The target is chorismate mutase, an enzyme that converts chorismate to prephenate. The part of its surface considered here sets a mixed chemical problem. Oily side chains sit close to several positively charged ones, with a few polar groups and a lone acid among them. A binder has to cover the oily parts without burying its own charges there, and has to bring negative or polar groups to the places that can use them. Nobody has measured any of this binding: the structures and the outcomes below are all computed.

Target sequence: MPDDIGVISMVTKAVRGAIKVEDNRAMLIQEASIRLMKELITRNSIAEMDVVSIIFSITKDLTRLNPATSLRSIGFHEIPLFCVQEAFIEGQHSRIIRVLLTFNADEEKTPQPVYLNGAEILRPDLTA

The binder is a small protein of 63 residues, with a loop at its start followed by two helices that face the target.

Starting binder sequence: QSDSDDANFTEEDVREMEEYIARMRAEIAANPGDDGDEDRREMLNAAEDLLEEMRAQVRAQQQ

The two are predicted to dock like this:
């Protein structure tokens, strides 16, 4: 039972992040993808074994590299990786990689989102 | 050998990656033992792996 004092509760949590990419170039997409993931993992103290899945989205103006490919170059070989095109809404911010990282953690953990390199404008409530 | 439908790297991608790697190598050499050194080396390794993939795809497209 959840109220048994001897039980440690592990649950599935999710955290989001985003990074703006300076230009549509493969090396910049790779660099941004790796920076975003490393910051998410570090800020949330996530072990690779606790990662359940990683879903990227990219805006339509990022065409030179799939962010999921970037992650396979540094590990994450046994984790489901997926990338979709971000829904296009006129006036949306350009050159954004977004990520949804799903992971197992202590029930009391508060996921810490990450917005880098100009993506902070997507969550002005977090920078206020 | 057919190229996959996902093979889209160009010779320009290769040149840009080569220049990027050269800059990273120079930066690492100029700052040995810096606090960000491990992260830079990890990024360099990832870039070198991707460059190898880029070169293989471009070569296959030409055959």
């Amino acid at each position: 039972m959840p109220d048994d004092i001897g039980v440690i509760s592990m649950v599935t949590k999710a955290v989001r992040g985003a990074i703006k990419v300076e230009d549509n170039r493969a090396m910049l997409i790779q660099e941004a993808s790796i920076r975003l993931m490393k910051e998410l993992i570090t800020r949330n103290s996530i072990a690779e074994m606790d990662v359940v899945s990683i879903i990227f989205s990219i805006t339509k103006d990022l065409t030179r590299l799939n962010p999921a490919t970037s992650l396979r170059s540094i590990g994450f070989h046994e984790i489901p990786l997926f990338c979709v095109q971000e829904a296009f809404i006129e006036g949306q911010h350009s050159r954004i990689i977004r990520v949804l990282l799903t992971f197992n953690a202590d029930e009391e953990k508060t996921p810490q989102p990450v917005y880098l390199n100009g993506a902070e404008i997507l969550r002005p409530d977090l920078t206020a | 050998q057919s190229d996959s439908d996902d093979a889209n790297f160009t010779e320009e991608d290769v040149r840009e990656m080569e220049e990027y790697i050269a800059r990273m190598r120079a930066e690492i050499a100029a700052n040995p033992g810096d606090d960000g050194d491990e992260d830079r080396r990890e990024m360099l390794n990832a870039a070198e792996d991707l460059l190898e993939e880029m070169r293989a795809q471009v070569r296959a497209q030409q055959q």

In the starting model, the binder's D13, E16 and E42 form salt bridges with the target's R64, R25 and K38. Its M17 and Y20 rest against the target's M27, M43 covers E31 and I34, and L50 covers Q30 and L65. This design is the first baseline. Each round mutates the current baseline, and a variant replaces it only if it is predicted to bind better.

## Round 1: E16W, M17V, E42Y, A47S

When you put E16W, M17V, E42Y and A47S into the binder, predicted affinity for the target falls. The baseline stays as it was. On helix 1, E16 holds the target's R25 in a salt bridge and touches M27; W16 only lies against R25, although the binder's E12 now forms a salt bridge there. V17 still covers M27, as M17 did. On helix 2, E42 pairs with K38, while Y42 trades that salt bridge for contact with I34, K38 and I74. Position 47 only grazes the target with either residue. Y20, itself unmutated, loses its hydrogen bond to the target's E31. That loss may be part of the cost, but with four mutations made together, none can be singled out.

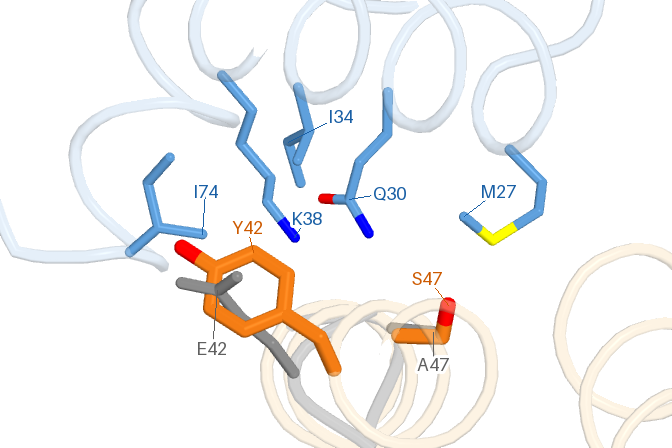
E42Y and A47S near the target's M27, Q30, I34, K38 and I74, with the old side chains in gray, the new ones in orange and the target's residues in blue. Each close-up shows one of several predicted models, with close polar atoms joined by dashes; a bond that most other predictions lack is treated as absent in the text.

## Round 2: D6N, D37E, M43L, A47N

Swap in D6N, D37E, M43L and A47N, and the binder ends up a stronger binder by prediction. All four mutations go into the new baseline. In the loop, D6 has no steady contact, whereas N6 rests against the target's L65 and hydrogen-bonds to T69 and to the backbone of N66. On helix 2, N47 gains a hydrogen bond to Q30, which A47 only grazed. L43 covers E31 and I34 just as M43 did, and position 37 touches nothing steadily before or after. Nearby, A7 now rests against R64, while F9 loses its contact with L65. A fair inference is that the two asparagines help because their polar side chains meet polar partners, though the round doesn't separate them from the other two mutations.

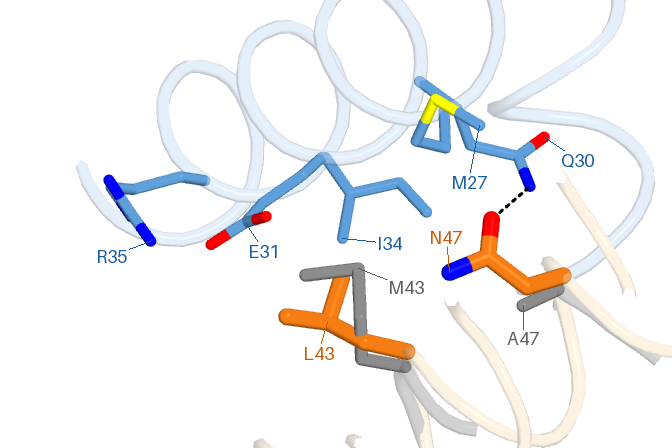
M43L and A47N near the target's M27, Q30, E31, I34 and R35.

## Round 3: D13F, L50Y

If D13F and L50Y were made, binding of this binder to the target would probably be badly compromised. The baseline is kept. In the baseline, D13 on helix 1 forms a salt bridge with the target's R64, and L50 on helix 2 covers A26, Q30 and L65. The variant can't be placed reliably on the target, so there are no new contacts to read. One likely problem is that phenylalanine has no charge to offer R64. How much L50Y adds to the damage can't be told from this pair.

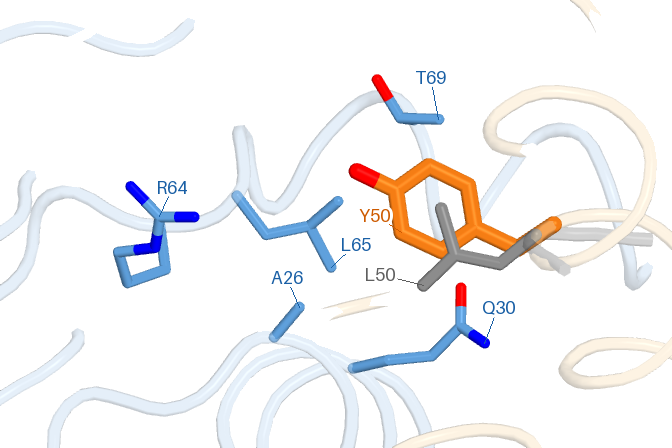
L50Y, with the variant laid onto the earlier design's pose, near the target's A26, Q30, R64, L65 and T69.

## Round 4: L50R

When you put L50R into the binder, predicted affinity for the target falls steeply. The baseline doesn't change. This time position 50 is tested alone. L50 sits against the target's A26, Q30 and L65, a largely oily spot. With R50, the model again finds no dependable placement. The probable reason is that a long, charged side chain suits the oily A26 and L65 poorly, where leucine suits them well.

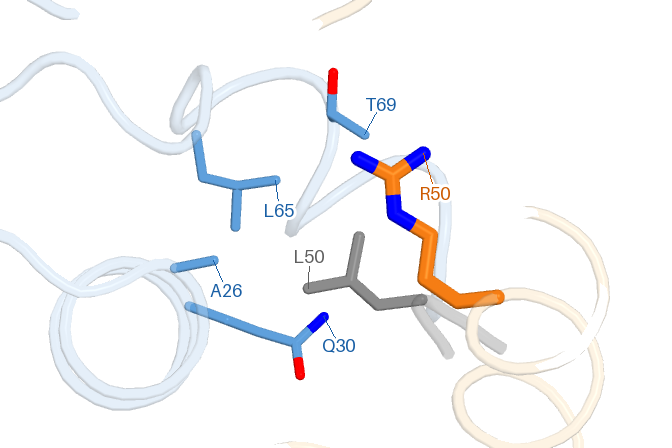
L50R near the target's A26, Q30, L65 and T69.

## Round 5: Y20F, L43Q

Swap in Y20F and L43Q, and the binder ends up a much weaker binder, according to the prediction. The baseline stands. Y20 on helix 1 does two jobs: its ring rests on the target's M27, and it hydrogen-bonds to E31. F20 keeps the first and loses the second. On helix 2, Q43 still touches E31 and I34, and adds a hydrogen bond to the backbone of E31. The missing hydroxyl at position 20 is a plausible cause, since phenylalanine has nothing polar to offer E31. Still, a less oily side chain now faces I34 as well, and the two effects aren't separated.

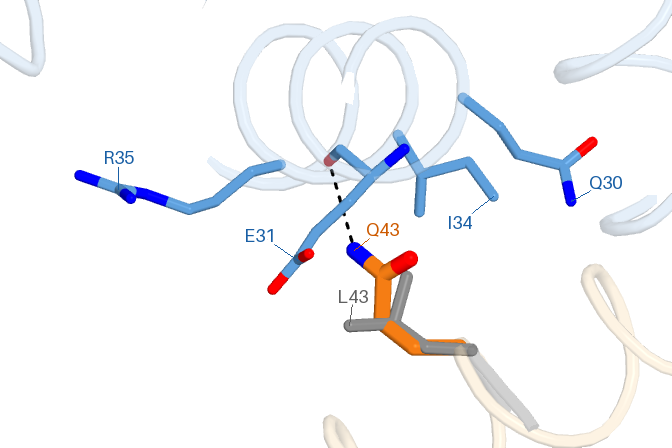
L43Q near the target's Q30, E31, I34 and R35.

## Round 6: E16S

If E16S were made, binding of this binder to the target would probably be about the same. A tie doesn't displace the baseline, so E16 stays. The glutamate's salt bridge with the target's R25 becomes a hydrogen bond from S16 to the same residue. Elsewhere, N6 loses its hydrogen bond to T69. Serine is neutral but still polar, which may be enough for this spot beside R25.

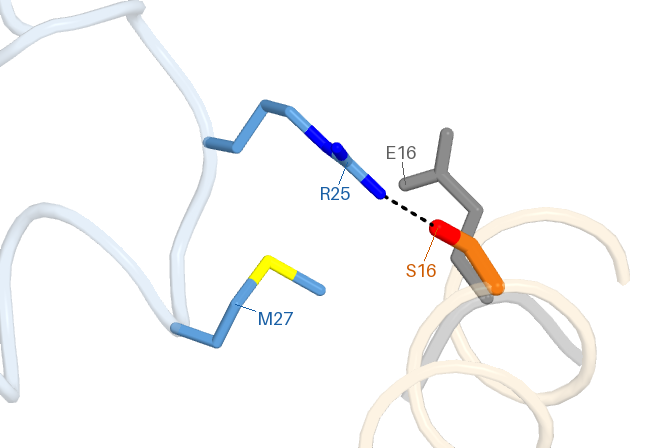
E16S near the target's R25 and M27.

## Round 7: S4L, D39E

When you put S4L and D39E into the binder, predicted affinity for the target rises. Both mutations join the baseline. S4, in the loop, has no steady contact, while L4 rests against the target's A68 and T69. On helix 2, D39 only grazes K38, whereas E39 forms a salt bridge with R35. Each mutation puts a suitable side chain to work: an oily one beside A68, and a longer acid near a positive charge. Either or both could account for the gain.

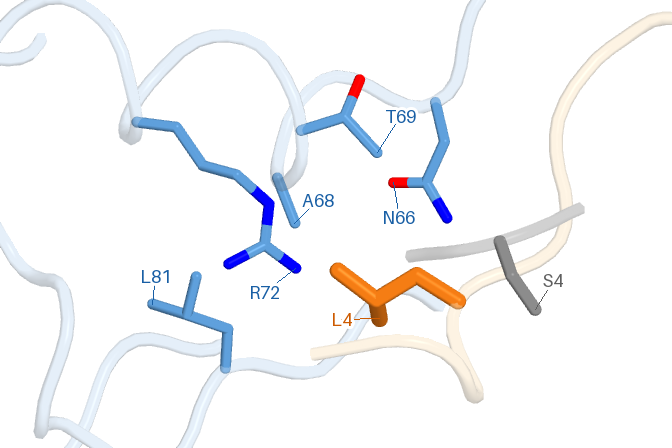
S4L near the target's N66, A68, T69, R72 and L81.

## Round 8: Q1F, A46L

Swap in Q1F and A46L, and the binder ends up a weaker binder in the model's estimate. The baseline is unchanged. Position 1, at the very start of the loop, makes no steady contact either way. On helix 2, the backbone at position 46 keeps its hydrogen bond to the target's Q30. The side chain changes neighbors, though: A46 rests against Q30, while L46 reaches I34, S73 and I74. Those new contacts come with losses elsewhere, as L4 leaves T69, E16 leaves M27 and E42 no longer lies against K38. Leucine is bulkier than alanine, so it may be crowding a close-fitting spot.

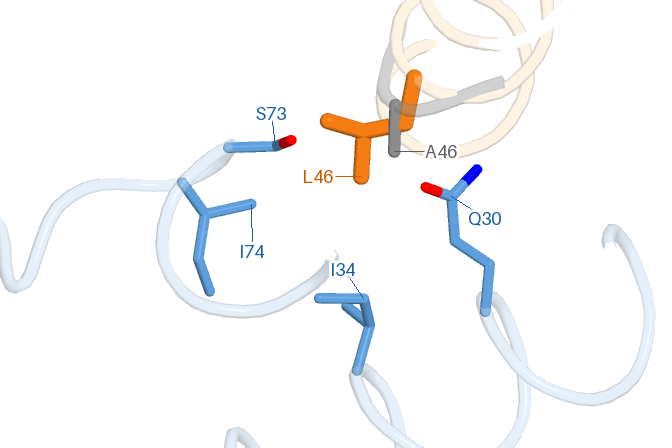
A46L near the target's Q30, I34, S73 and I74.

## Round 9: S2P, F9P

If S2P and F9P were made, binding of this binder to the target would probably be severely compromised. The baseline carries on. Both positions are in the loop. S2 grazes the target's R72, and F9 lightly touches A26, R64 and L65; neither proline makes steady contact. The neighbors suffer too. L4 loses A68, N6 loses its hydrogen bond to the backbone of N66, and A7 comes away from R64. A likely part of the cost is the loss of phenylalanine's large, oily ring, though S2P is changed at the same time.

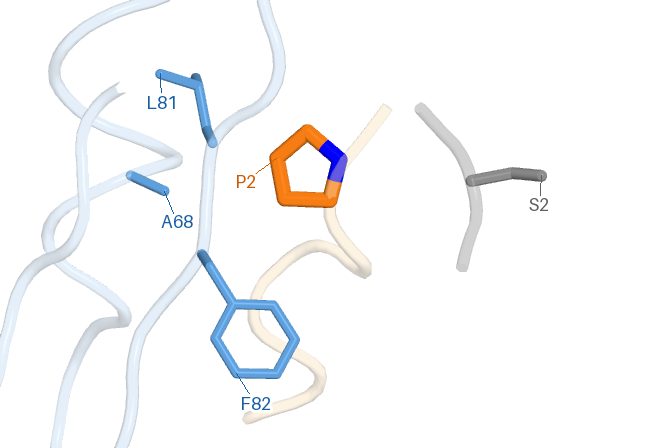
S2P, with the old binder laid onto the new pose, near the target's A68, L81 and F82.

## Round 10: E16K, E39G

When you put E16K and E39G into the binder, predicted affinity for the target falls sharply. The baseline remains. In it, E16 pairs with the target's R25 and touches M27, and E39 pairs with R35. The variant has no trustworthy placement, so its contacts are unknown. Charge offers a reasonable explanation: K16 would bring a positive group toward the positive R25, where neutral serine was tolerated. Glycine also leaves R35 without its acidic partner, so the blame may be shared.

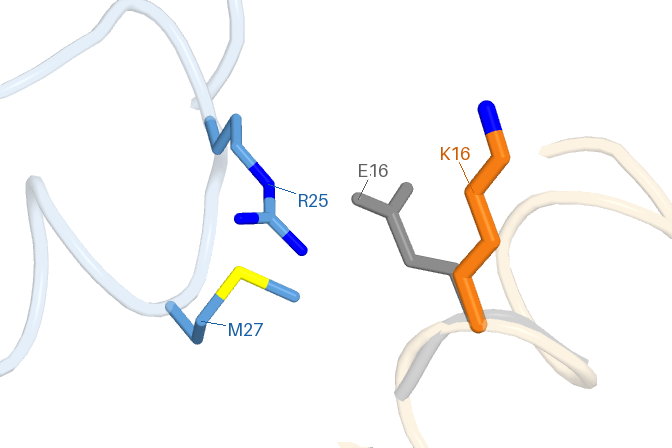
E16K, with the variant laid onto the earlier design's pose, near the target's R25 and M27.

## Round 11: L4Y, R23F

Swap in L4Y and R23F, and the binder ends up a weaker binder, or so the model predicts. The baseline holds its place. Y4 still reaches the target's A68 and adds N66 and R72, but gives up T69. On helix 1, R23 sits near the target's R25, two like charges close together, and F23 makes no steady contact at all. Removing that awkward pairing might look helpful, yet the salt bridge between E39 and R35 is lost in the same variant. That loss is a plausible cost, but the contacts don't show which mutation causes it.

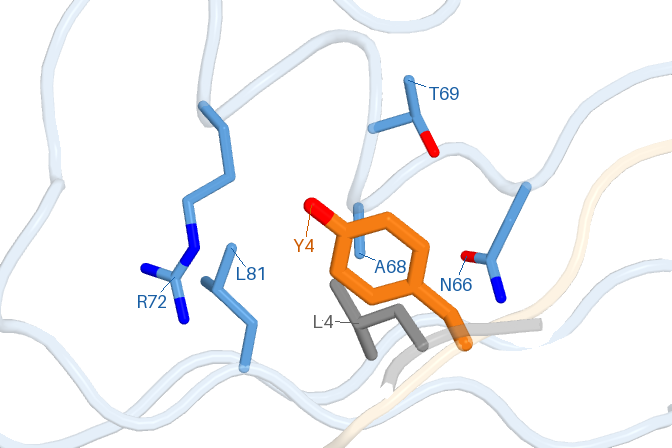
L4Y near the target's N66, A68, T69, R72 and L81.

## Round 12: F9T

If F9T were made, binding of this binder to the target would probably be compromised. The baseline keeps F9. Here the position is tested alone. F9 only brushes the target's A26, R64 and L65, but T9 makes no steady contact, and N6 loses both its contact with L65 and its hydrogen bond to the backbone of N66. Threonine is smaller and less oily than phenylalanine, which probably makes it a poorer cover for A26 and L65.

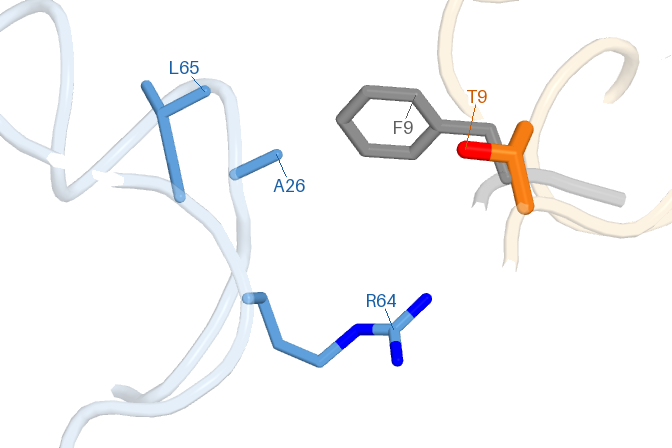
F9T near the target's A26, R64 and L65.

## Round 13: E42T

When you put E42T into the binder, predicted affinity for the target holds roughly steady. The baseline keeps E42. That glutamate forms a salt bridge with the target's K38 and lies against K38 and I74. T42 gives up the salt bridge and only skims I34, K38 and I74. On this evidence the salt bridge may be worth little here, though the contacts don't show what makes up for its loss.

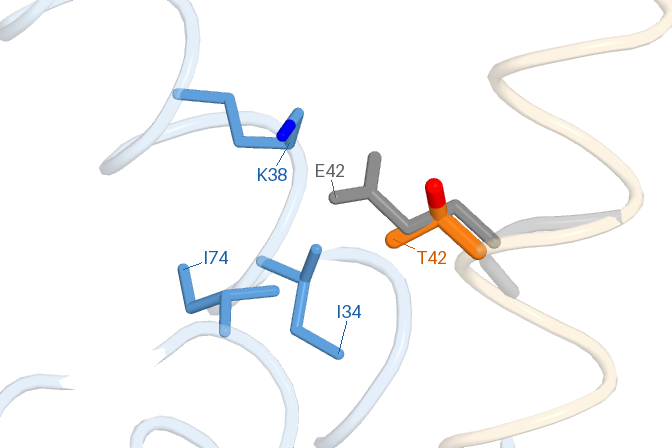
E42T near the target's I34, K38 and I74.

## Round 14: D5E, Y20E, E42K, L43R

Swap in D5E, Y20E, E42K and L43R, and the binder is predicted to end up far weaker. The baseline stays put. In the loop, D5 loses its backbone hydrogen bond to the target's N66. On helix 1, Y20 covers M27, L28 and E31 and hydrogen-bonds to E31, while E20 keeps only M27. On helix 2, K42 drops the salt bridge with K38 and keeps I74, and R43 exchanges its cover of E31 and I34 for a salt bridge with E31. E39 also loses its salt bridge with R35, E16 shifts from M27 to R25, and A46 leaves Q30. Small gains appear in the loop, where N8 forms a backbone hydrogen bond to R64 and F9 meets L65. A likely fault is E20, an acid placed near the acidic E31, but four mutations share the result.

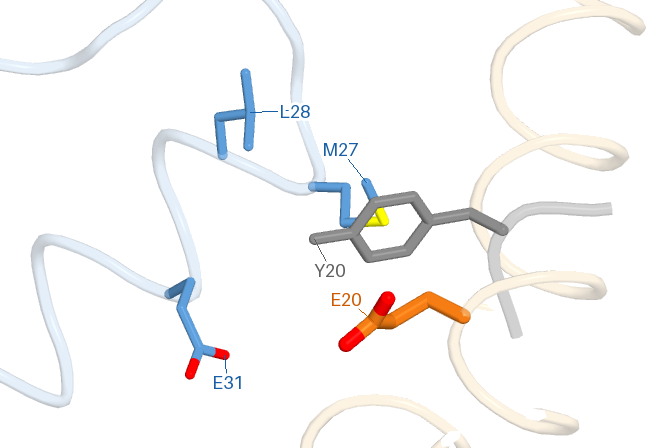
Y20E near the target's M27, L28 and E31.

## Round 15: D5K

If D5K were made, binding of this binder to the target would probably be improved. The mutation is carried forward into a new baseline. Position 5 is changed alone, so the predicted gain belongs to it. Oddly, K5 itself does less than D5: the backbone hydrogen bond to the target's N66 gives way to a light touch. The gains are next door, where N6 now rests against T69, and A7 and R64 share a hydrogen bond between their backbones. The benefit may therefore be indirect, and the contacts don't explain why lysine brings it.

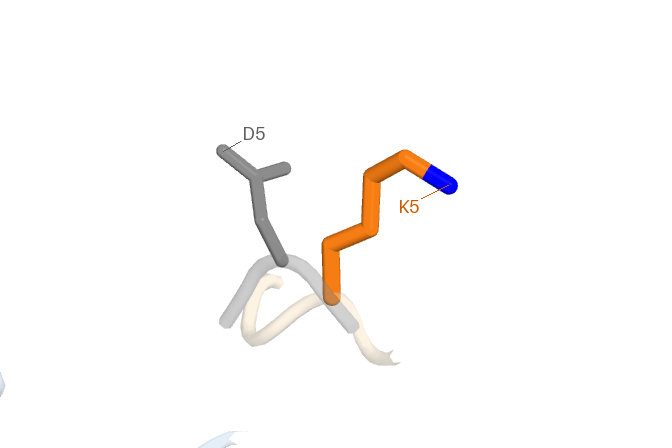
D5K in the binder's loop, with no target residue close enough to be drawn.

## Round 16: F9M, E16Y, Y20K, A46N

When you put F9M, E16Y, Y20K and A46N into the binder, predicted affinity for the target drops heavily. The baseline survives. Before the change, F9 rests on the target's A26, E16 pairs with R25 and touches M27, Y20 covers M27, L28 and E31 with a hydrogen bond to E31, and A46 sits against Q30 with a backbone hydrogen bond to it. The variant can't be placed with any confidence. K20 would at least carry a charge opposite to that of E31, so the loss of tyrosine's ring beside M27 and L28 is the likelier problem at that position. The other three mutations may matter just as much.

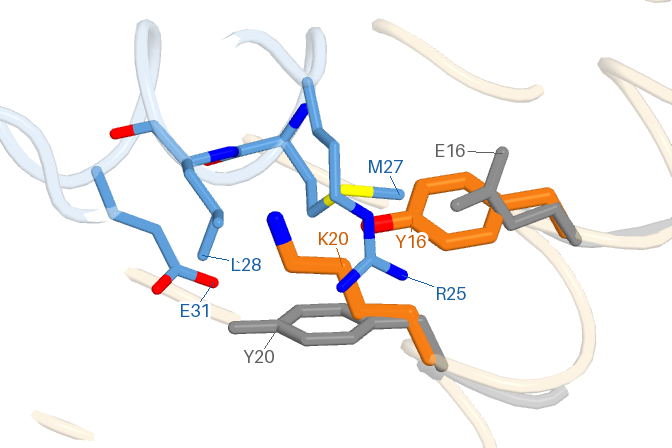
Y20K and E16Y, with the variant laid onto the earlier design's pose, near the target's R25, M27, L28 and E31.

## Round 17: N6D, N47A

Swap in N6D and N47A, and the binder ends up a much weaker binder in the prediction. The baseline is retained. D6 keeps most of what N6 does: it touches the target's L65 and hydrogen-bonds to T69 and to the backbone of N66, losing only its contact against T69. On helix 2, N47 hydrogen-bonds to Q30 and E31, while A47 has only a backbone hydrogen bond to Q30. A7 also loses its shared backbone hydrogen bond with R64, and F9 moves from A26 to L65. Alanine's side chain can't form hydrogen bonds, which may explain part of the drop, but the contacts don't account for its full size.

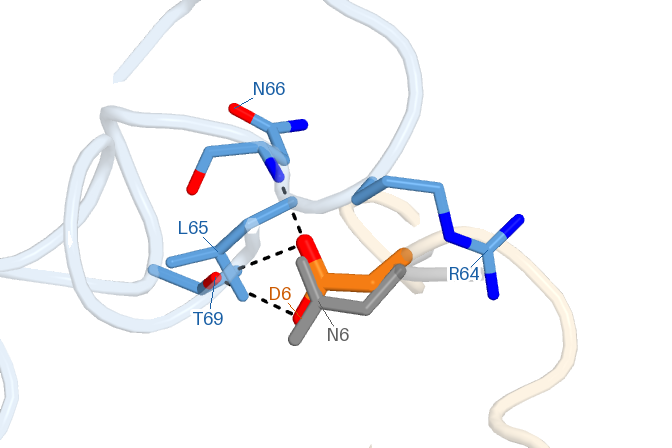
N6D near the target's R64, L65, N66 and T69.

## The final design

The overall best is the baseline from round 15. It carries S4L, D5K, D6N, D37E, D39E, M43L and A47N, and is predicted to bind far better than the starting design.

Final binder sequence: QSDLKNANFTEEDVREMEEYIARMRAEIAANPGDDGEEERRELLNANEDLLEEMRAQVRAQQQ

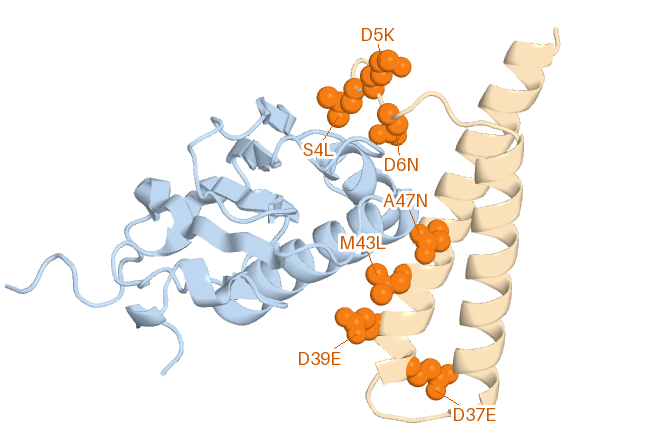
The whole final complex, with the target in pale blue, the binder in pale orange and the side chains that differ from the start shown as orange spheres.

## What this target wants from a binder

The predictions favor oily side chains where the target is oily. Position 50 is the clearest case: leucine fits against A26 and L65, and arginine there is strongly disfavored. Phenylalanine at 9 is preferred over threonine, even though its contacts are light. Leucine at 4, beside A68, and at 43, beside I34, belongs to the best design, but those positions were only ever changed alongside others.

Position 20 seems to want tyrosine, a ring for M27 and L28 with a hydroxyl for E31. Phenylalanine, glutamate and lysine all appeared in much weaker variants, though never alone. Asparagine at 6 and 47 offers hydrogen bonds to the target's polar groups, again with shared credit. At 46, small alanine looks safer than leucine or asparagine, with the same caution.

Near the target's positive charges, acids are sensible but not equally important. D13 faces R64 and E39 faces R35, and replacing either coincided with a large predicted loss in a paired change. E16 and E42 are more forgiving, since serine and threonine there left the prediction about level. Lysine at 16, facing R25, is best avoided. Lysine at 5 is favored, probably through its effect on the neighboring loop. Above all, the predictions advise against placing charge on the oily patch, or like charge against like.